The target was the leucine-rich repeat-containing N-terminal plant-type domain-containing protein from Pentapetalae.

Target sequence: MNQLTGTIPGRIFTFPITNLQLQRNLFSGRIAPDGQVSIANVDLSYNRLSGEISPLFSTVQSLYLNNNRFTGQVPGSFVDRLLAANIQVLYLQHNFLTGIQIDPTAEIPVSSSLCLQYNCMVPPVQTPCPLKAGKQTARPTAQCN

Starting minibinder sequence: MKFMNPEFSQEDKLKVKGTGDDMYVFVSIVKKIPDDEKKAKKAIKKIKKEFLKNFKEIKNAFLEANPDSLELGSVSGLKEKIYKN

Here is the predicted structure of the unmutated complex.
């Protein structure tokens, strides 16, 4: 029997609310919005979510995906919007992400925060992050297989 | 004392019961409202109505996704706040 104790329906991200907080639950499986995301702040941290991050989330102001099981590359639209100061918070630490296409010399706006610790890539940029996000390192290689 | 650019917020919580621990969803809306008391009251009434509709839709979406093993409970206790700027 699979341990799917709850799933997040993709259509909830399309409703015109301001803040959606789903953090510190046991939600699992893949997740993607069913359409355009109008929500300013979405917190999905500390769950068991997997699969690739949907680029449809890149319209947020703040997105907390830390401490999940996300894989693959960070969609480029997140980088574009972060560098344009459209995204204020993008927390991706403690996942299994394998890359992010960001110029190592890029200047992330001072108003923005990008956290990448403990993924399956060496963080290509160093940014201020909360102390509890951990040191700016990749996961041990053994955890990335 | 001066109140400029006030905001109204409303939030509620949905309990999603699974086969393990209970799971919670918090939903809120924050919108700017006019300084004028009469216009602010009208705006707040509209925002409350909109929030109730959207919270109900979110609840229905969770029921659709988790039909047989889940119980949904709204934690009564509308929380409202006007932010001073």
């Amino acid at each position: 029997m699979n341990q799917l104790t709850g799933t997040i329906p993709g259509r909830i991200f399309t409703f015109p609310i301001t803040n959606l907080q789903l953090q510190r639950n046991l939600f699992s499986g893949r997740i993607a919005p069913d359409g355009q995301v109008s929500i300013a702040n979405v917190d999905l941290s500390y769950n068991r979510l997997s699969g690739e991050i949907s680029p449809l989330f890149s319209t947020v102001q703040s997105l907390y995906l830390n401490n999940n099981r996300f894989t693959g590359q960070v969609p480029g639209s997140f980088v574009d919007r972060l560098l344009a100061a459209n995204i204020q918070v993008l927390y991706l630490q403690h996942n299994f992400l394998t890359g992010i296409q960001i110029d190592p010399t890029a200047e992330i706006p001072v108003s923005s925060s990008l956290c990448l610790q403990y993924n399956c890539m060496v963080p290509p940029v160093q940014t201020p992050c909360p102390l509890k996000a951990g040191k700016q390192t990749a996961r041990p290689t053994a955890q990335c297989n | 004392m001066k109140f400029m650019n006030p905001e109204f917020s409303q939030e509620d919580k949905l309990k999603v019961k699974g086969t393990g621990d209970d799971m919670y969803v918090f939903v809120s809306i924050v919108k700017k409202i006019p300084d004028d008391e009469k216009k602010a009251k009208k705006a707040i009434k509209k925002i409350k109505k909109e929030f109730l509709k959207n919270f109900k839709e979110i609840k229905n979406a969770f029921l659709e996704a988790n039909p047989d093993s889940l119980e949904l409970g709204s934690v009564s206790g509308l929380k409202e706040k006007i932010y001073k700027n």

All structures and binding changes were computed from a model of each variant's interface, not measured.

Round 1 introduced E50V, E64Y and A65E into the binder's helix. E50 had no steady partner, E64 formed a salt bridge with target R11, and A65 rested on target P9. Predicted binding was far weaker than for the starting design, which remained the baseline. The variant could not be placed reliably on the target. A charge beside P9 may have been unfavorable, but its effect was not isolated.

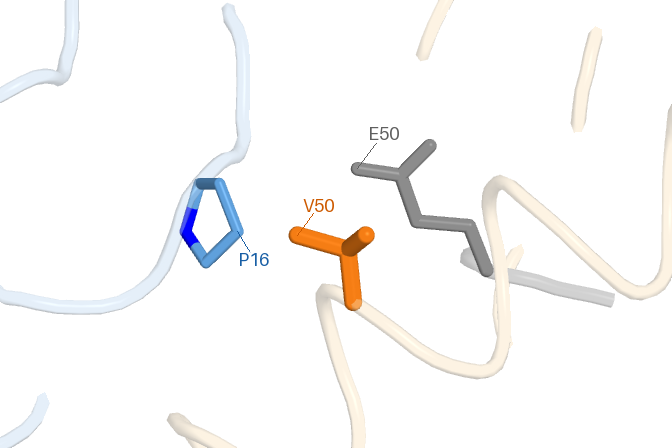
E50V overlaid on the baseline pose near target P16, with the old side chain gray, the new one orange and the target blue. In every panel, a dashed line is a polar contact in that particular model; some don't hold up in repeat predictions, and the text doesn't count them.

Round 2 paired M23S, in the binder's second strand, with A61I in the helix. M23 had packed against target N25, L26 and F27, and A61 against target P9 and R11. The pair was predicted to diminish binding sharply, and no dependable complex emerged. Serine may have been too small and polar to replace methionine, although the isoleucine could also have contributed.

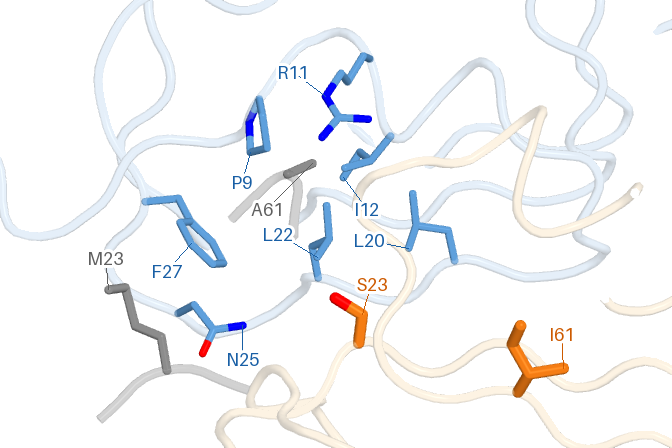
M23S and A61I overlaid on the baseline pose, with target P9, R11, I12, L20, L22, N25 and F27.

In round 3, M23P replaced the same methionine beside target N25, L26 and F27, while E50R reversed a charge with no steady target contact. These substitutions were predicted to be very harmful. Neither new residue engaged the target, although binder Y24, I29 and F62 gained contacts with target N2, I17 and I8, respectively. Losing the methionine's packing probably mattered, and proline may also have distorted the strand.

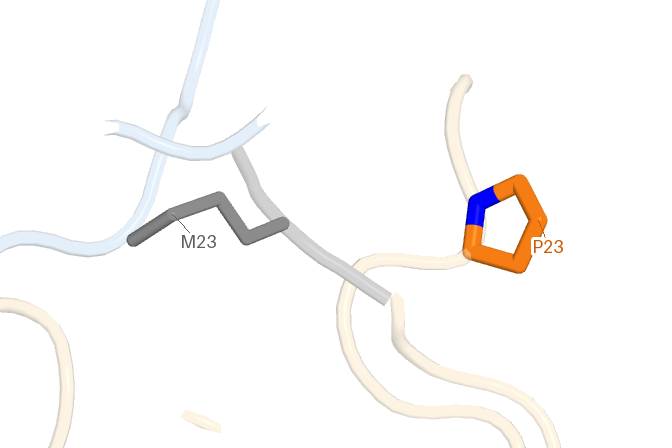
M23P, with the baseline binder overlaid on the new pose and no target residue close enough to draw.

Round 4 combined M23F with A61V, enlarging the binder residues that faced target N25, L26 and F27 and target P9 and R11, respectively. Predicted binding was much weaker, and the binding mode was uncertain. The site may have suited methionine's combination of length and flexibility, though M23 had never been changed alone.

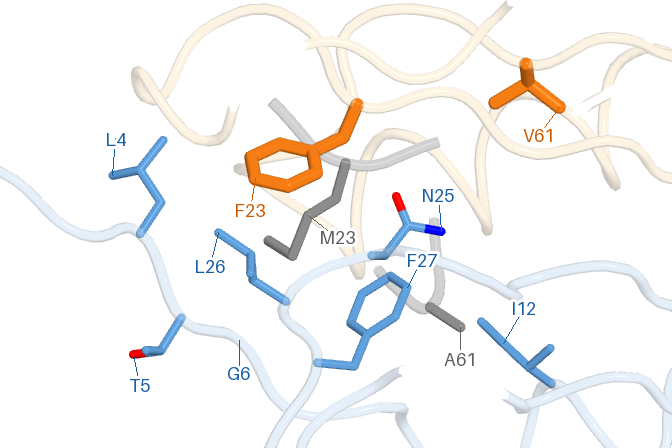
M23F and A61V, with target L4, T5, G6, I12, N25, L26 and F27.

Round 5 tested S28D, N54R and F62L. Binder S28 had shared backbone hydrogen bonds with target T18 and N19 and made a further hydrogen bond to N19. N54 had touched target P16, and F62 had lain against target P9, I12 and F27. The set was predicted to diminish binding greatly. The model settled on no clear arrangement, but plausible costs included aspartate's low preference for strands and the loss of a well-fitted ring from a hydrophobic patch.

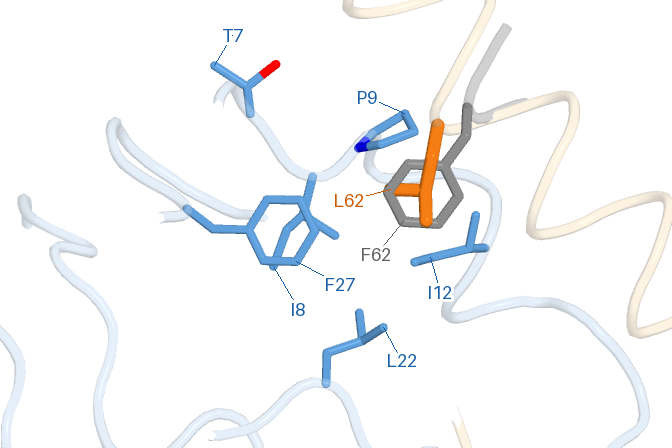
F62L, with target T7, I8, P9, I12, L22 and F27.

Round 6 brought G20Q, S28Y and N54W. In the baseline, G20 lacked a steady contact, S28 bonded to target T18 and N19, and N54 met target P16. Predicted binding fell steeply. The binder shifted, and Y28 only grazed target I17 and T18, without the serine's hydrogen bonds. W54 covered target F15, P16 and I17, while Q20 stayed free. Binder F62 gained target I8, and binder I58 lost target I12. The added packing apparently could not make up for the disrupted strand pairing.

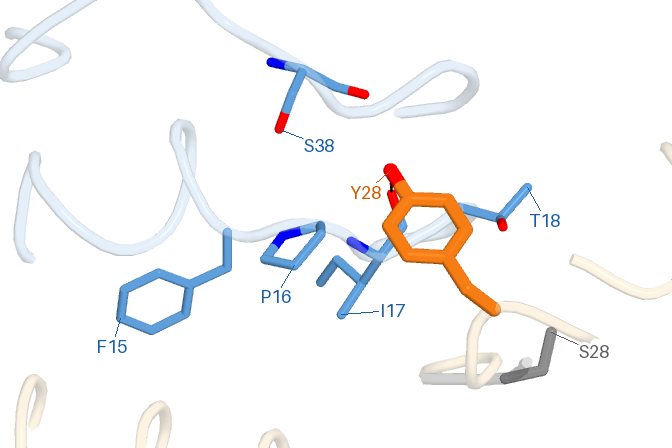
S28Y, with the baseline binder overlaid on the new pose beside target F15, P16, I17, T18 and S38.

In round 7, S28D, N54D and E64K altered the serine bonded to target T18 and N19, the asparagine on target P16 and the glutamate paired with target R11. Together they were predicted to be highly harmful. No reliable pose was obtained. Aspartate may have disturbed the strand pairing, and lysine may have repelled R11.

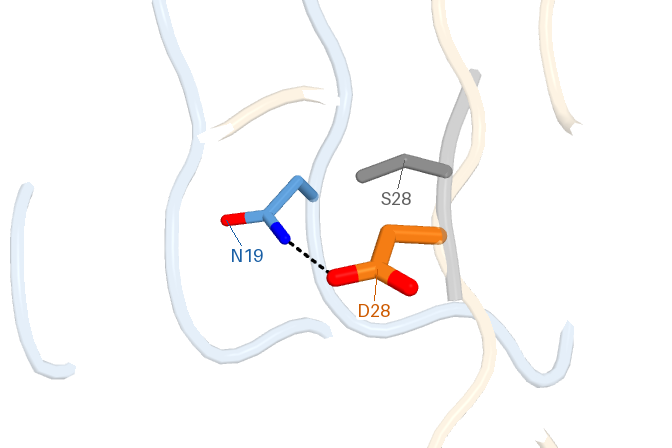
S28D beside target N19.

Round 8 comprised D21E, V27I and I58E. Binder D21 had brushed target L26, V27 had packed against target I17, and I58 against target I12 and F15. The variant's predicted binding was far weaker, and its position on the target was unresolved. I58E was the likeliest cause on chemical grounds, because burying a carboxylate among hydrophobic side chains strips it of water without supplying a partner.

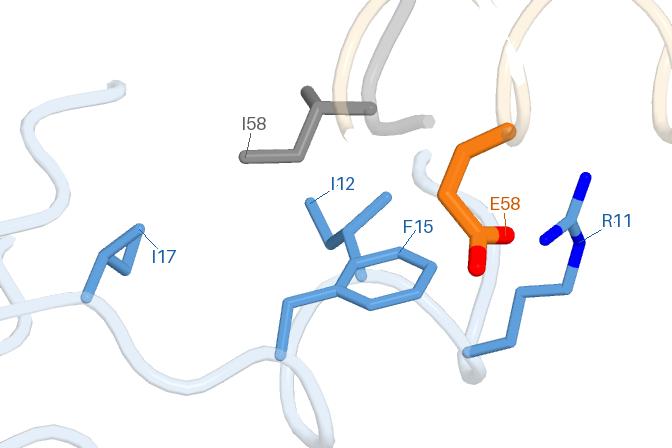
I58E overlaid on the baseline pose, with target R11, I12, F15 and I17.

Round 9 introduced G18Q, E57I and A65W. The binder's loop residue G18 had no steady contact, E57 bridged to target R11 and leaned on target F15, and A65 touched target P9. A large loss of binding was predicted. Q18 skimmed target T7 and F27, I57 kept F15 without the salt bridge, and W65 lay on target T7 and P9. Binder I58 lost its contact with F15, and binder N66 its hydrogen bond to the T7 backbone, suggesting that the bulky tryptophan may have unseated the helix.

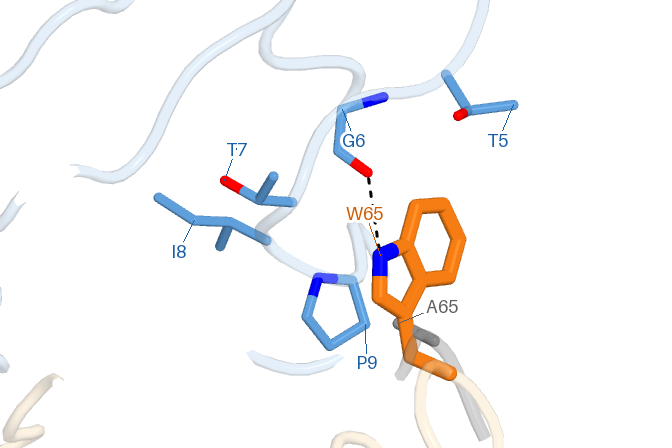
A65W, with target T5, G6, T7, I8 and P9.

Round 10 joined E50F, at a position without a steady partner, to E57D, which shortened the glutamate contacting target R11 and F15. This combination was predicted to diminish binding severely. With no trustworthy complex, contacts could not explain the result, although aspartate has less reach than glutamate and suits helices less well.

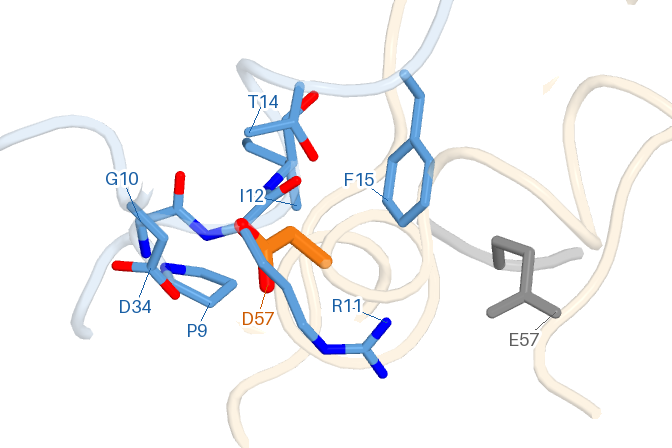
E57D overlaid on the baseline pose, with target P9, G10, R11, I12, T14, F15 and D34.

Round 11 tested D12M, A61L and Y83F. Of the original binder residues, only A61 consistently touched the target, at P9 and R11. The set was predicted to boost binding and became the new baseline. L61 packed against target R11, I12 and F15, whereas M12 and F83 made no steady contact. Binder I29 and F51 gained target I17, and binder N66 gained target G6, while the salt bridges from binder E57 and E64 to R11 disappeared. Leucine probably filled hydrophobic space that alanine had left open, although the other substitutions may have acted indirectly.

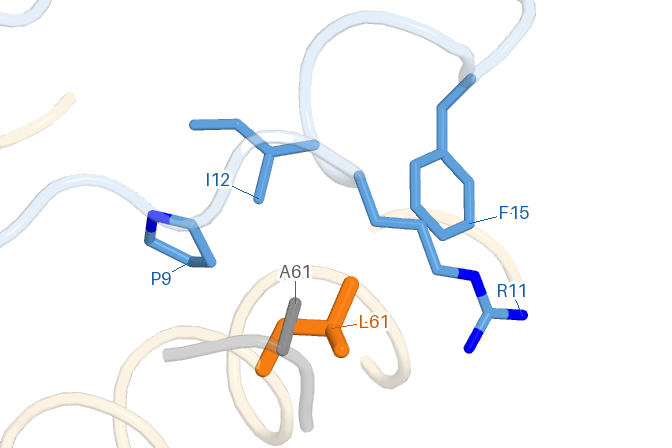
A61L, with target P9, R11, I12 and F15.

In round 12, K17Y and F51Y were added to that baseline, in which K17 lightly touched target L4 and F51 rested on target I17. Predicted binding was much weaker. The model could not dock the variant with confidence, leaving the cause unclear. One possibility was that the hydroxyl of Y51 lacked a partner in nonpolar surroundings.

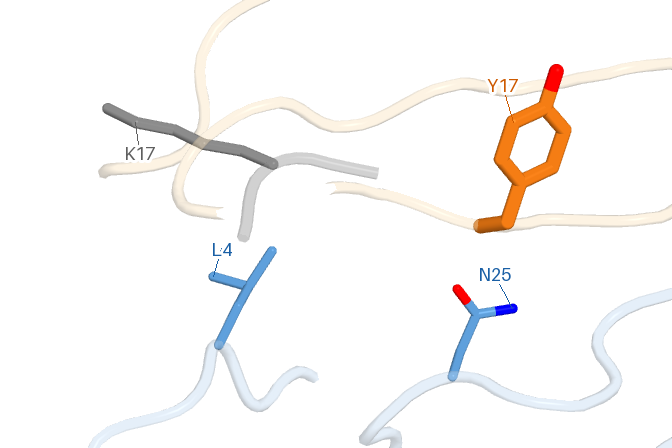
K17Y overlaid on the baseline pose, with target L4 and N25.

Round 13 combined S28Y, I29Y and F62W. Binder S28 had paired with target T18 and N19, I29 had contacted target I17, and F62 had sat among target P9, I12, L22 and F27. The substitutions were predicted to be very harmful, and no well-defined complex resulted. Each added bulk, which may have crowded both the paired strands and the hydrophobic patch.

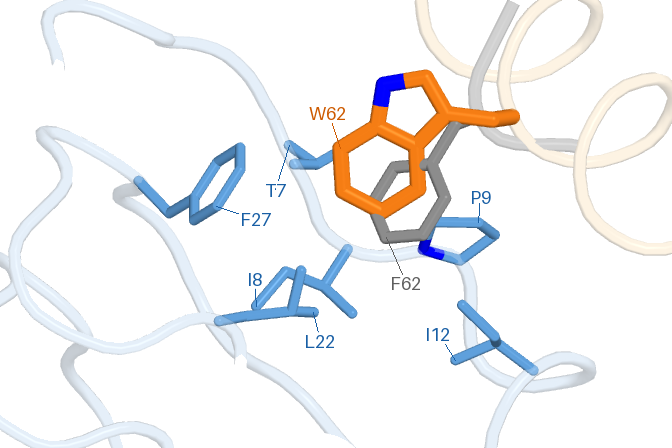
F62W, with target T7, I8, P9, I12, L22 and F27.

Round 14 brought D22A, I29T and L61I. Binder D22 had no steady partner, I29 lay on target I17, and L61 on target R11, I12 and F15. Predicted binding was weaker, so the baseline was kept. A22 stayed free, and T29 left I17 and merely brushed target T18. I61 retained the leucine's partners and added target P9. The lost packing at position 29 was a plausible cause, as was the poorer fit of a β-branched side chain in the helix.

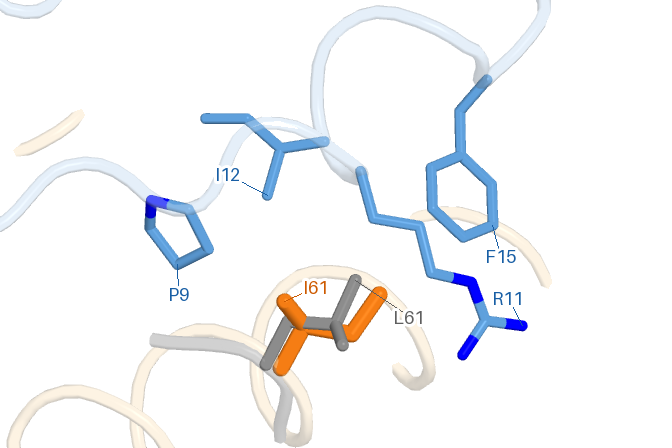
L61I, with target P9, R11, I12 and F15.

Round 15 paired Y24F with E57Q. Binder Y24 had made a backbone hydrogen bond to target N25, and E57 had packed against target F15. The pair was predicted to diminish binding. Q57 kept its contact, but F24 only grazed target Q21 and N25, and the hydrogen bond was gone. Because that bond involved the backbone, its loss suggested a small movement of the strand. Removing the negative charge near target R11 may also have mattered.

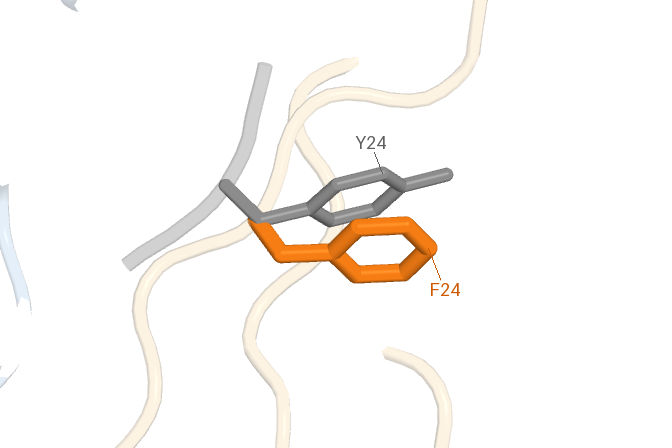
Y24F, with no target residue close enough to draw.

Round 16 introduced D22A and F26R. Binder D22 lacked a steady contact, while F26 shared backbone hydrogen bonding with target Q21 and packed against it. Predicted binding was far stronger, and both substitutions were kept. R26 preserved those interactions with Q21, and A22 lightly touched target N25. Binder V16, D21 and M23 gained packing with target T5, L26 and F27, respectively, while binder F51 and I58 lost target I17. Arginine may have suited the polar surface around Q21 better than phenylalanine did. D22A had also appeared in round 14, but with different companions, so neither substitution could be credited alone.

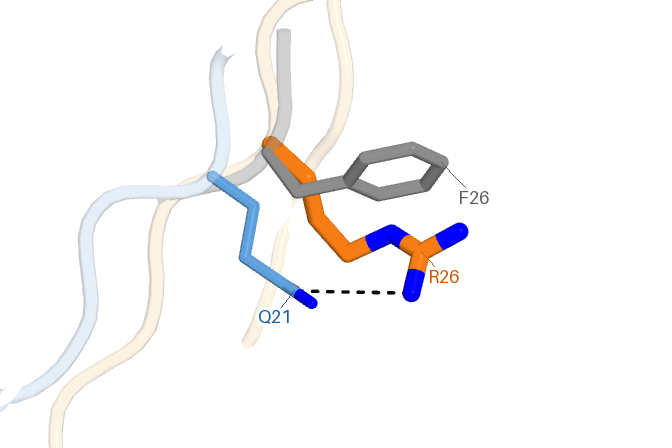
F26R beside target Q21.

The best design overall came from round 16 and carried D12M, D22A, F26R, A61L and Y83F. Its interface was modelled with confidence, and its predicted binding was far stronger than that of the starting design.

Final minibinder sequence: MKFMNPEFSQEMKLKVKGTGDAMYVRVSIVKKIPDDEKKAKKAIKKIKKEFLKNFKEIKNLFLEANPDSLELGSVSGLKEKIFKN

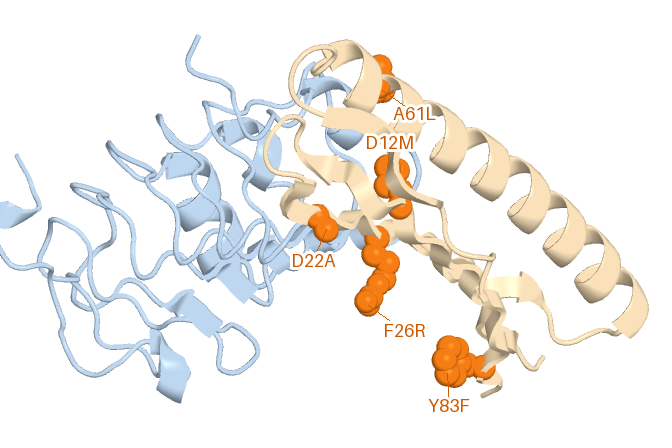
The whole final complex, with the target pale blue, the binder pale orange and the side chains that differ from the start shown as orange spheres.

Overall, the predictions favored a binder that paired a strand with the target's backbone and covered the adjacent hydrophobic surface with a helix. Along the strand, binder Y24, R26, S28 and V30 hydrogen bonded to target N25, Q21, N19 and T18. The preferred designs had a flexible methionine at position 23 against target N25, L26 and F27, a small serine at 28, and aliphatic residues at 25, 27 and 29 facing target L22, F27 and I17. A long, basic side chain at binder position 26 was favored together with alanine at 22.

On the helix, the predictions favored hydrophobic I58, L61 and F62 over the patch formed by target P9, I12, F15, L22 and F27. A small residue at 65 sat on target P9, with binder N66 bonding to target T7 just beyond. Salt bridges to target R11 appeared dispensable in designs carrying L61.

Because substitutions always came in groups, the features to avoid were inferred. The predictions disfavored designs that replaced binder M23, S28 or E57, put a charge at 58 or 65, added a bulky ring at 65, placed a β-branched residue at 61, or made F62 smaller or larger.